A histidine on a short loop was the most distinctive residue of this site, lying beside a patch of leucines with charged side chains around its edges. The target was an HTH LytTR-type domain-containing protein from Bacillaceae, and the binder was an antibody Fv. Every structure and binding outcome described here was computed, and nothing was measured.

Target sequence: MKINFTWDIARDTNEIEIIANPVNKEKLWTLKEGLSSNSTINVQNPKNNRKLSIRIQQIEVITSLGHLSKVILSNQEEYLLDMRLKELKQFEANGLFRINNSTILNLSQISSFRSGDYARLEVYTKNDKKYLVSRHYAKLIKERLS

Starting design: VH: QVQLQESGPGLVKPSETLSLTCTVSGFSINTSFLHWVRQAPGKGLEWLGVIIRSKFTIYNTPFTSRLTISVDTSKNQFSLKLSSVTAADTAVYYCAREDGRYLGHWGQGTLVTVSS VL: EIVLTQSPDFQSVTPKEKVTITCRASQSVSTNLHWYQQKPDQSPKLLIKHASTLHSGIPSRFSGSGSGTDFTLTINSLEAEDAATYYCQQGTNLQLTFGQGTKLEIK

The prefixes H: and L: mark the binder's heavy and light chains, and residues without a prefix belong to the target. Numbering runs sequentially along each chain and follows no antibody scheme.

In the starting model, H:Phe33 of CDR-H1 lay against Leu65, Gly66, His67 and Leu68. CDR-H2 covered Leu65 and Leu80, CDR-H3 reached His67 and Asp82, and CDR-L3 met Gln44, Leu68 and Asp82. Each trial was made from, and compared with, the parent sequence, meaning the best design up to that point.

## Trial 1: H:Arg101Asp and L:Asn93Tyr

Together, H:Arg101Asp and L:Asn93Tyr were predicted to impair binding severely. In the parent sequence, H:Arg101 of CDR-H3 rested on His67 and formed a salt bridge with Asp82, while L:Asn93 of CDR-L3 made a backbone hydrogen bond to Asp82. The variant could not be placed reliably on the target. Putting a carboxylate near Asp82 plausibly turned attraction into repulsion, although the tyrosine may also have contributed.

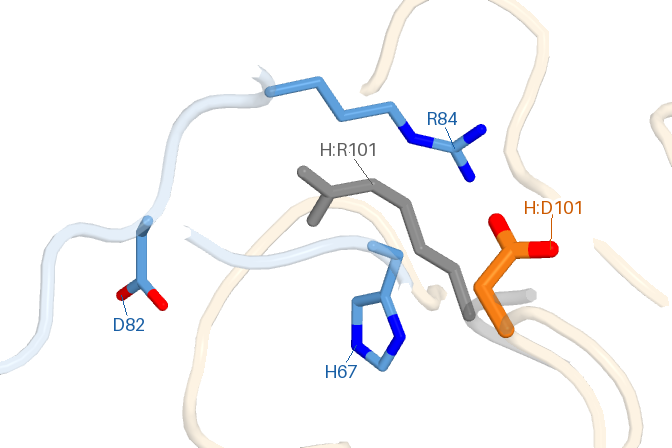
H:Arg101Asp is shown with the old side chain in gray, the new one in orange, and target residues His67, Asp82 and Arg84 in blue. Only one of the repeated predictions is pictured each time, with dashes for its possible hydrogen bonds; the text follows the consensus of the predictions, so the two can differ.

## Trial 2: H:Arg101Ser

The predicted effect of H:Arg101Ser alone was strongly negative. Again no dependable binding orientation emerged. Serine is too short to cover His67 as arginine did and has no charge to offer Asp82. Losing the arginine was therefore damaging in this parent sequence even without a charge reversal.

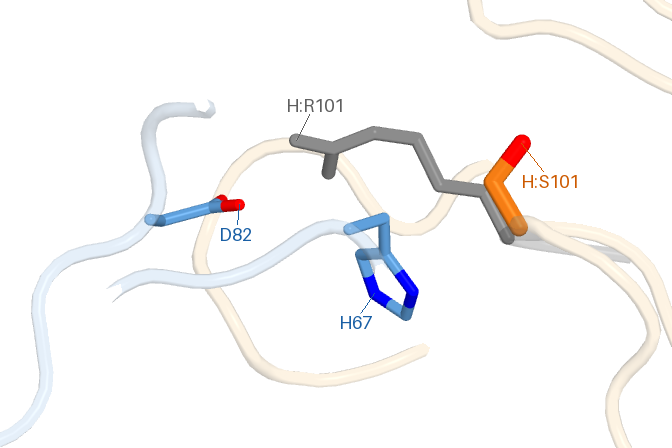
H:Arg101Ser is shown near His67 and Asp82, with the variant superimposed on the parent's pose.

## Trial 3: H:Glu98Leu and L:Leu94Asn

Combining H:Glu98Leu with L:Leu94Asn had a large negative predicted effect. H:Glu98 of CDR-H3 had hydrogen-bonded to His67. L:Leu94 of CDR-L3 had contacted Gln44, Leu68 and Asp82, with a backbone hydrogen bond to the last. One replacement removed a hydrogen-bonding group, and the other made a hydrophobic side chain polar. Either could have mattered, and the modelled complex was too uncertain to show new contacts.

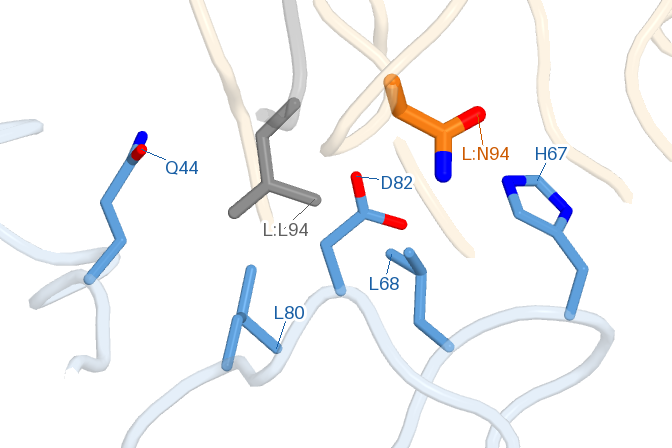
L:Leu94Asn is overlaid on the parent's pose beside Gln44, His67, Leu68, Leu80 and Asp82.

## Trial 4: H:Phe56Tyr and L:Leu94Phe

The pair H:Phe56Tyr and L:Leu94Phe was predicted to improve binding, and both entered the parent sequence. In CDR-H2, H:Tyr56 kept the ring's contacts with Pro46, Leu65, Lys70 and Leu80 and added a hydrogen bond to Glu78. L:Phe94 lacked the leucine's backbone hydrogen bond, but it retained the packing and extended it to Leu80 and Leu81. A hydroxyl suits an acidic neighbour and a broad ring suits a leucine patch, though this trial could not divide the credit between them.

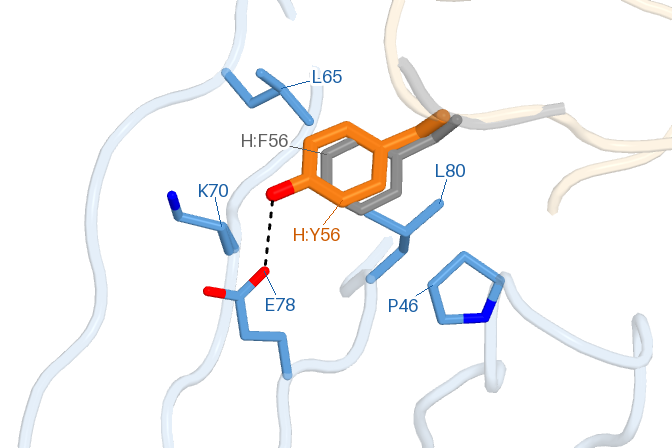
H:Phe56Tyr is shown among Pro46, Leu65, Lys70, Glu78 and Leu80.

## Trial 5: H:Arg53Asp and H:Gly100Asp

For H:Arg53Asp with H:Gly100Asp, the predicted effect was positive, and both were carried forward. Position H:53 in CDR-H2 lay against Leu65 before and after. In CDR-H3, H:Gly100 had made no consistent contact, whereas H:Asp100 formed a salt bridge with Arg84. That charge pair was the most visible explanation, but a contribution from H:Asp53 could not be excluded.

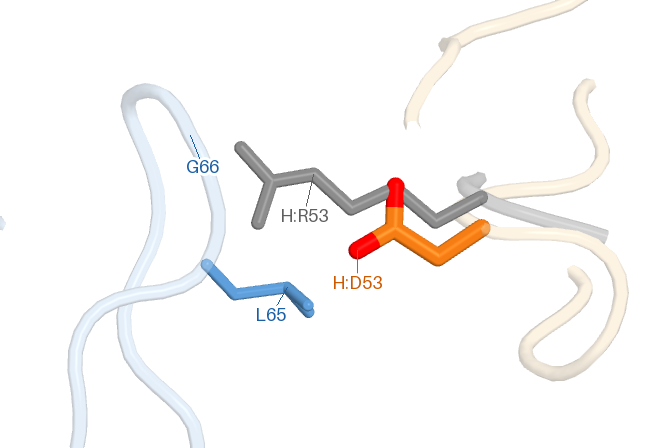
H:Arg53Asp is shown next to Leu65 and Gly66.

## Trial 6: H:Tyr59Asn and L:Phe94Lys

Introducing H:Tyr59Asn and L:Phe94Lys was predicted to impair binding greatly. H:Tyr59 of CDR-H2 had only grazed Asn49, and the asparagine made a backbone hydrogen bond to it. L:Lys94 hydrogen-bonded to His67 and lay against His67 and Leu68, but gave up the ring's contacts with Gln44, Leu80, Leu81 and Asp82. The new hydrogen bonds apparently could not pay for the lost packing and for a charge placed beside leucines.

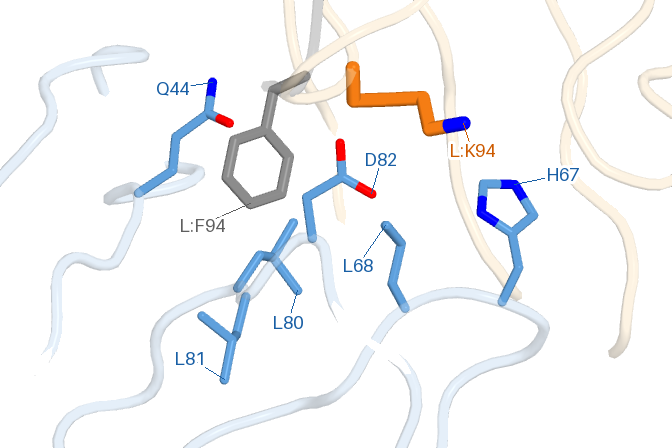
L:Phe94Lys is shown with Gln44, His67, Leu68, Leu80, Leu81 and Asp82.

## Trial 7: H:Asp100Leu

The single replacement H:Asp100Leu had a negative predicted effect. The salt bridge with Arg84 disappeared, and the leucine found no lasting partner. Since the two side chains are broadly similar in shape, the result suggested that the charge was what mattered. It also supported a role for H:Asp100 in trial 5.

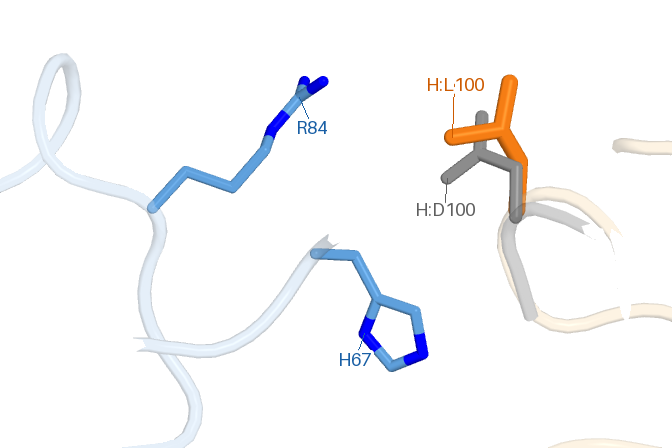
H:Asp100Leu is shown near His67 and Arg84.

## Trial 8: H:Phe33Tyr and H:Arg101Ala

H:Phe33Tyr and H:Arg101Ala were jointly predicted to impair binding. H:Tyr33 covered the stretch from Leu65 to Leu68 and added a hydrogen bond to the Leu65 backbone, while H:Thr57 gained one to the Pro46 backbone. However, H:Ala101 lost the salt bridge with Asp82 and scarcely reached His67, and H:Glu98 stopped packing against that histidine. The missing arginine probably outweighed the gains, in keeping with trial 2. The value of the tyrosine alone remained unknown.

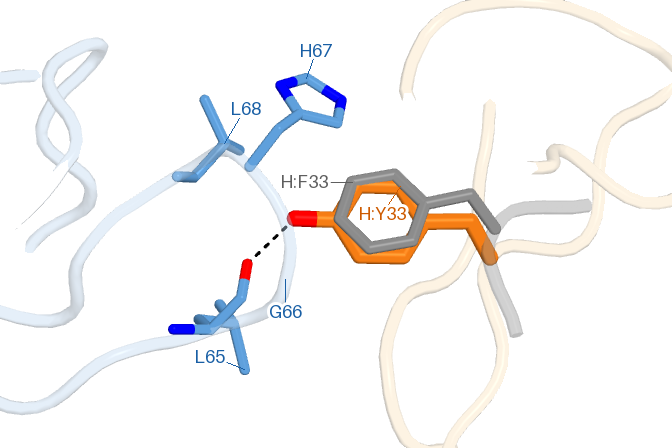
H:Phe33Tyr is shown against Leu65, Gly66, His67 and Leu68.

## Trial 9: H:Tyr56Phe

With H:Tyr56Phe, a return to the starting residue, the predicted effect was negative. Phenylalanine still contacted Pro46, Leu65, Lys70 and Leu80, and it touched Glu78 but could not hydrogen-bond to it. The two residues differ only by a hydroxyl, so this was a clean comparison, and it pointed to the bond with Glu78 as the tyrosine's advantage.

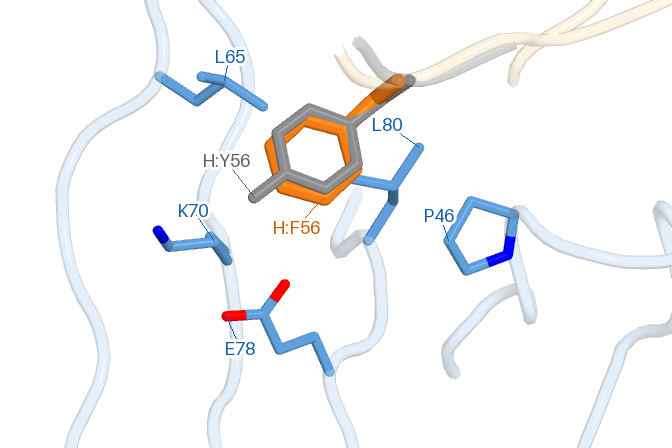
H:Tyr56Phe is shown with Pro46, Leu65, Lys70, Glu78 and Leu80.

## Trial 10: H:Ile58Asn and L:Phe94Leu

Pairing H:Ile58Asn with L:Phe94Leu was predicted to impair binding. In CDR-H2, position H:58 traded its packing against Leu80 for a hydrogen bond to Gln44. L:Leu94 still reached Gln44, Leu68 and Leu80, but no longer Leu81 or Asp82. Both replacements thinned the hydrophobic cover over the same target strand, which was a likely cause, although their shares could not be separated.

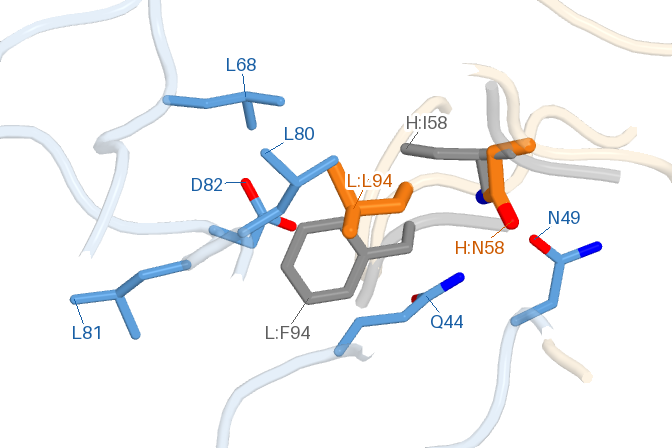
L:Phe94Leu and H:Ile58Asn are shown with Gln44, Asn49, Leu68, Leu80, Leu81 and Asp82.

## Trial 11: H:Glu98His

On its own, H:Glu98His gave a negative predicted effect. The glutamate had both touched His67 and hydrogen-bonded to it, whereas H:His98 held no stable contact with the target. H:Phe33 also lost its contact with His67. A carboxylate is a good acceptor for an imidazole NH, and it may have helped hold the target's histidine against the binder's neighbouring ring.

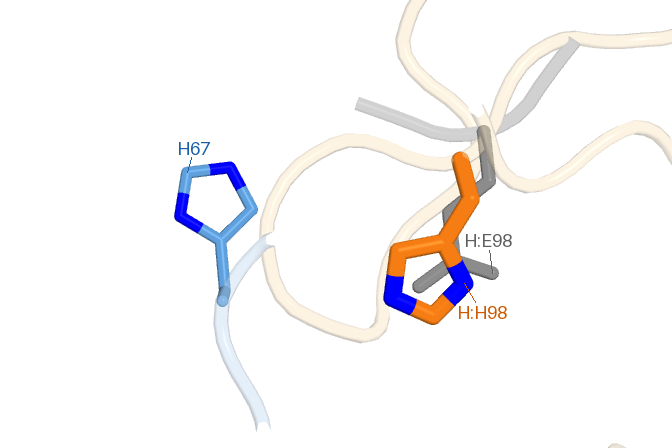
H:Glu98His is shown beside the target's His67.

## Trial 12: H:Thr31Glu and H:Ile58Leu

The predicted effect of H:Thr31Glu with H:Ile58Leu was roughly neutral, and the parent sequence was retained. Position H:31 in CDR-H1 made no regular contact with either side chain. H:Leu58 preserved the packing against Leu80 and also reached Gln44. This was consistent with H:58 tolerating a similar aliphatic residue, with no evident benefit from the added contact.

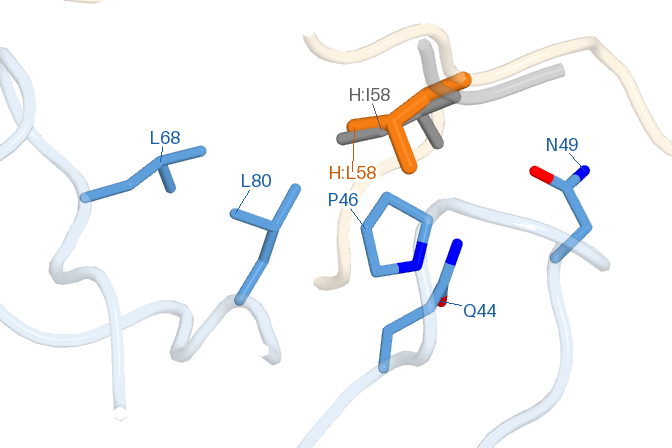
H:Ile58Leu is shown among Gln44, Pro46, Asn49, Leu68 and Leu80.

## Trial 13: H:Asp99Glu and L:Gly91Leu

Made together, H:Asp99Glu and L:Gly91Leu were predicted to improve binding, and this variant became the parent sequence. Neither acid at H:99 in CDR-H3 engaged the target consistently. In CDR-L3, L:Gly91 had only brushed Asp82, while the leucine settled against His67. Meanwhile H:Glu98 ceased to pack against that histidine. Filling space beside His67 may have helped, but an indirect effect of H:Glu99 on its loop was also possible.

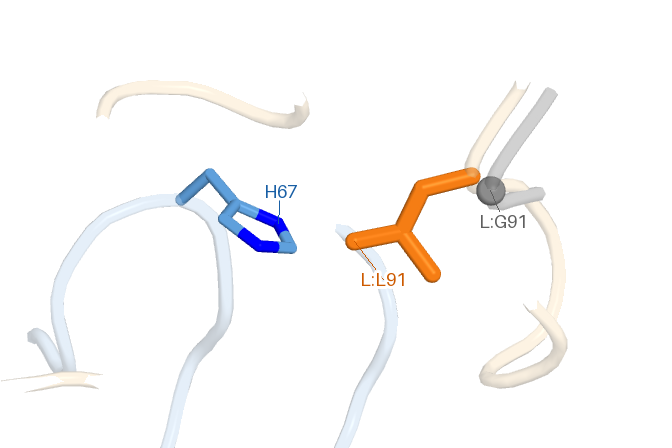
L:Gly91Leu is shown next to His67.

## Trial 14: H:Asp100Tyr and H:Arg101Glu

The adjacent replacements H:Asp100Tyr and H:Arg101Glu had a strongly negative predicted effect. H:Tyr100 made only glancing contact with His67 and Arg84, in place of the salt bridge to Arg84. H:Glu101 still lay against His67 but could not pair with Asp82, whose charge it now shared. The loss of both salt bridges suggested that this part of CDR-H3 needed complementary charges, and that contact alone was insufficient.

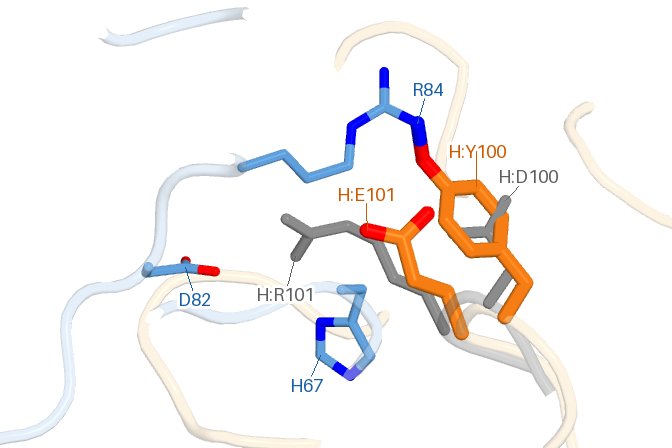
H:Arg101Glu and H:Asp100Tyr are shown with His67, Asp82 and Arg84.

## Trial 15: H:Asp53Gln and L:Phe94His

H:Asp53Gln plus L:Phe94His was predicted to impair binding. The aspartate had packed against Leu65, whereas H:Gln53 only skimmed Leu65 and Gly66. L:His94 kept most of the phenylalanine's partners but lost Leu81. Elsewhere, H:Phe33 lost Leu65 and H:Lys55 came close to the like-charged Lys70, although H:Glu98 regained its packing against His67. Poorer cover of Leu65 and a smaller, more polar ring at L:94 were both plausible causes.

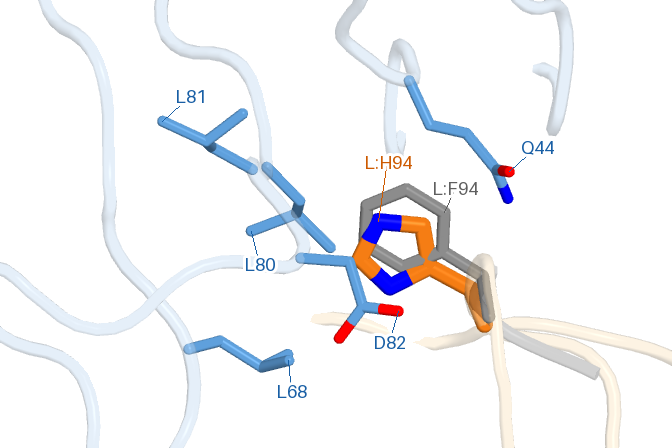
L:Phe94His is shown among Gln44, Leu68, Leu80, Leu81 and Asp82.

## Trial 16: L:Leu91Asp

For L:Leu91Asp the predicted effect was positive, and the aspartate joined the parent sequence. It gave up the leucine's packing against His67 and made only faint contact with His67 and Asp82, so its own contacts did not explain the result. Elsewhere, H:Thr57 gained a hydrogen bond to the Pro46 backbone, and L:Asn93 gained a backbone hydrogen bond to Lys51. The Fv may have settled slightly differently on the target. Hydrophobic packing at L:91 was evidently dispensable.

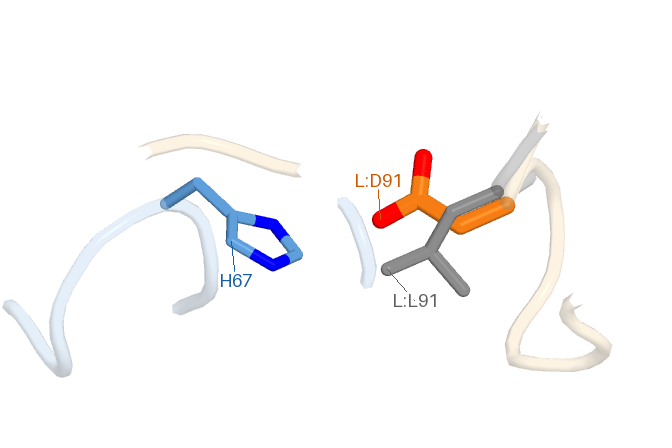
L:Leu91Asp is shown beside His67.

## Trial 17: H:Lys55Glu and H:Ile58Leu

The combination of H:Lys55Glu and H:Ile58Leu was predicted to impair binding. In this parent sequence, H:Lys55 of CDR-H2 formed a salt bridge with Glu78, and the glutamate put a like charge there instead. H:Leu58 maintained the contact with Leu80, while H:Thr57 lost its bond to Pro46. The charge reversal was the likelier cause, since H:Ile58Leu had been part of a neutral pair in trial 12, but neither replacement was tested alone.

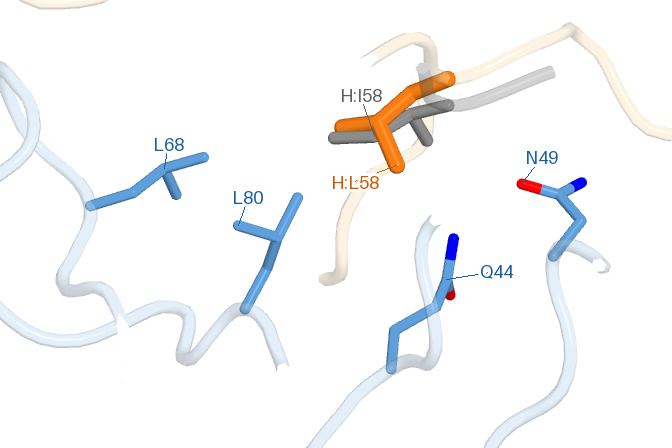
H:Ile58Leu is shown with Gln44, Asn49, Leu68 and Leu80.

## The final design and what the target favored

The best design overall came from trial 16. Relative to the start it carried H:Arg53Asp, H:Phe56Tyr, H:Asp99Glu, H:Gly100Asp, L:Gly91Asp and L:Leu94Phe. Their combined predicted effect was strongly positive, and the interface was modelled with confidence.

Final design: VH: QVQLQESGPGLVKPSETLSLTCTVSGFSINTSFLHWVRQAPGKGLEWLGVIIDSKYTIYNTPFTSRLTISVDTSKNQFSLKLSSVTAADTAVYYCAREEDRYLGHWGQGTLVTVSS VL: EIVLTQSPDFQSVTPKEKVTITCRASQSVSTNLHWYQQKPDQSPKLLIKHASTLHSGIPSRFSGSGSGTDFTLTINSLEAEDAATYYCQQDTNFQLTFGQGTKLEIK

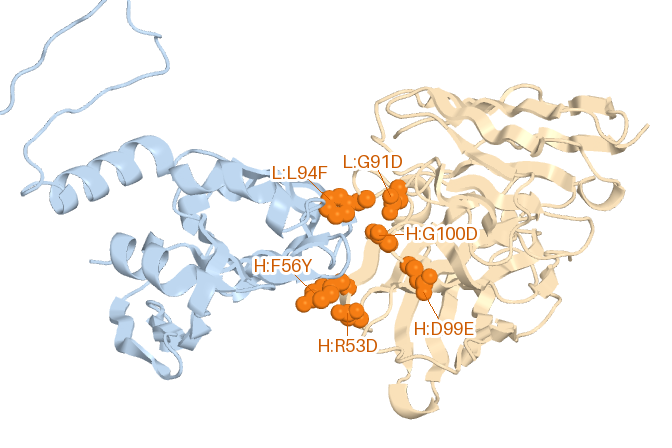
The whole final complex is shown with the target in pale blue, the binder in pale orange, and the side chains that differ from the start as orange spheres.

The predictions favored aromatic and aliphatic cover over the target's leucines. H:Phe33 spanned Leu65 to Leu68, H:Ile52 met Leu65, an isoleucine or leucine at H:58 met Leu80, and L:Phe94 reached across Leu68, Leu80 and Leu81. At H:56 they preferred tyrosine, which in the final model combined ring packing with hydrogen bonds to Lys70 and Glu78.

Around that patch they favored matched polar partners: H:Arg101 for Asp82, H:Asp100 for Arg84, H:Glu98 for His67 and, less certainly, H:Lys55 for Glu78. Hydrogen bonds involving backbone atoms linked H:Thr57 to Pro46, H:Tyr59 to Asn49, and L:Asn93 to Lys51 and Asp82. Aspartate was preferred to leucine at L:91, perhaps for indirect reasons.

The predictions argued against removing or reversing the paired charges, and every variant that put a smaller or more polar residue at L:94 fared worse, though always alongside another replacement. Added hydrogen bonds did not rescue designs that gave up a salt bridge or hydrophobic cover of the leucine patch.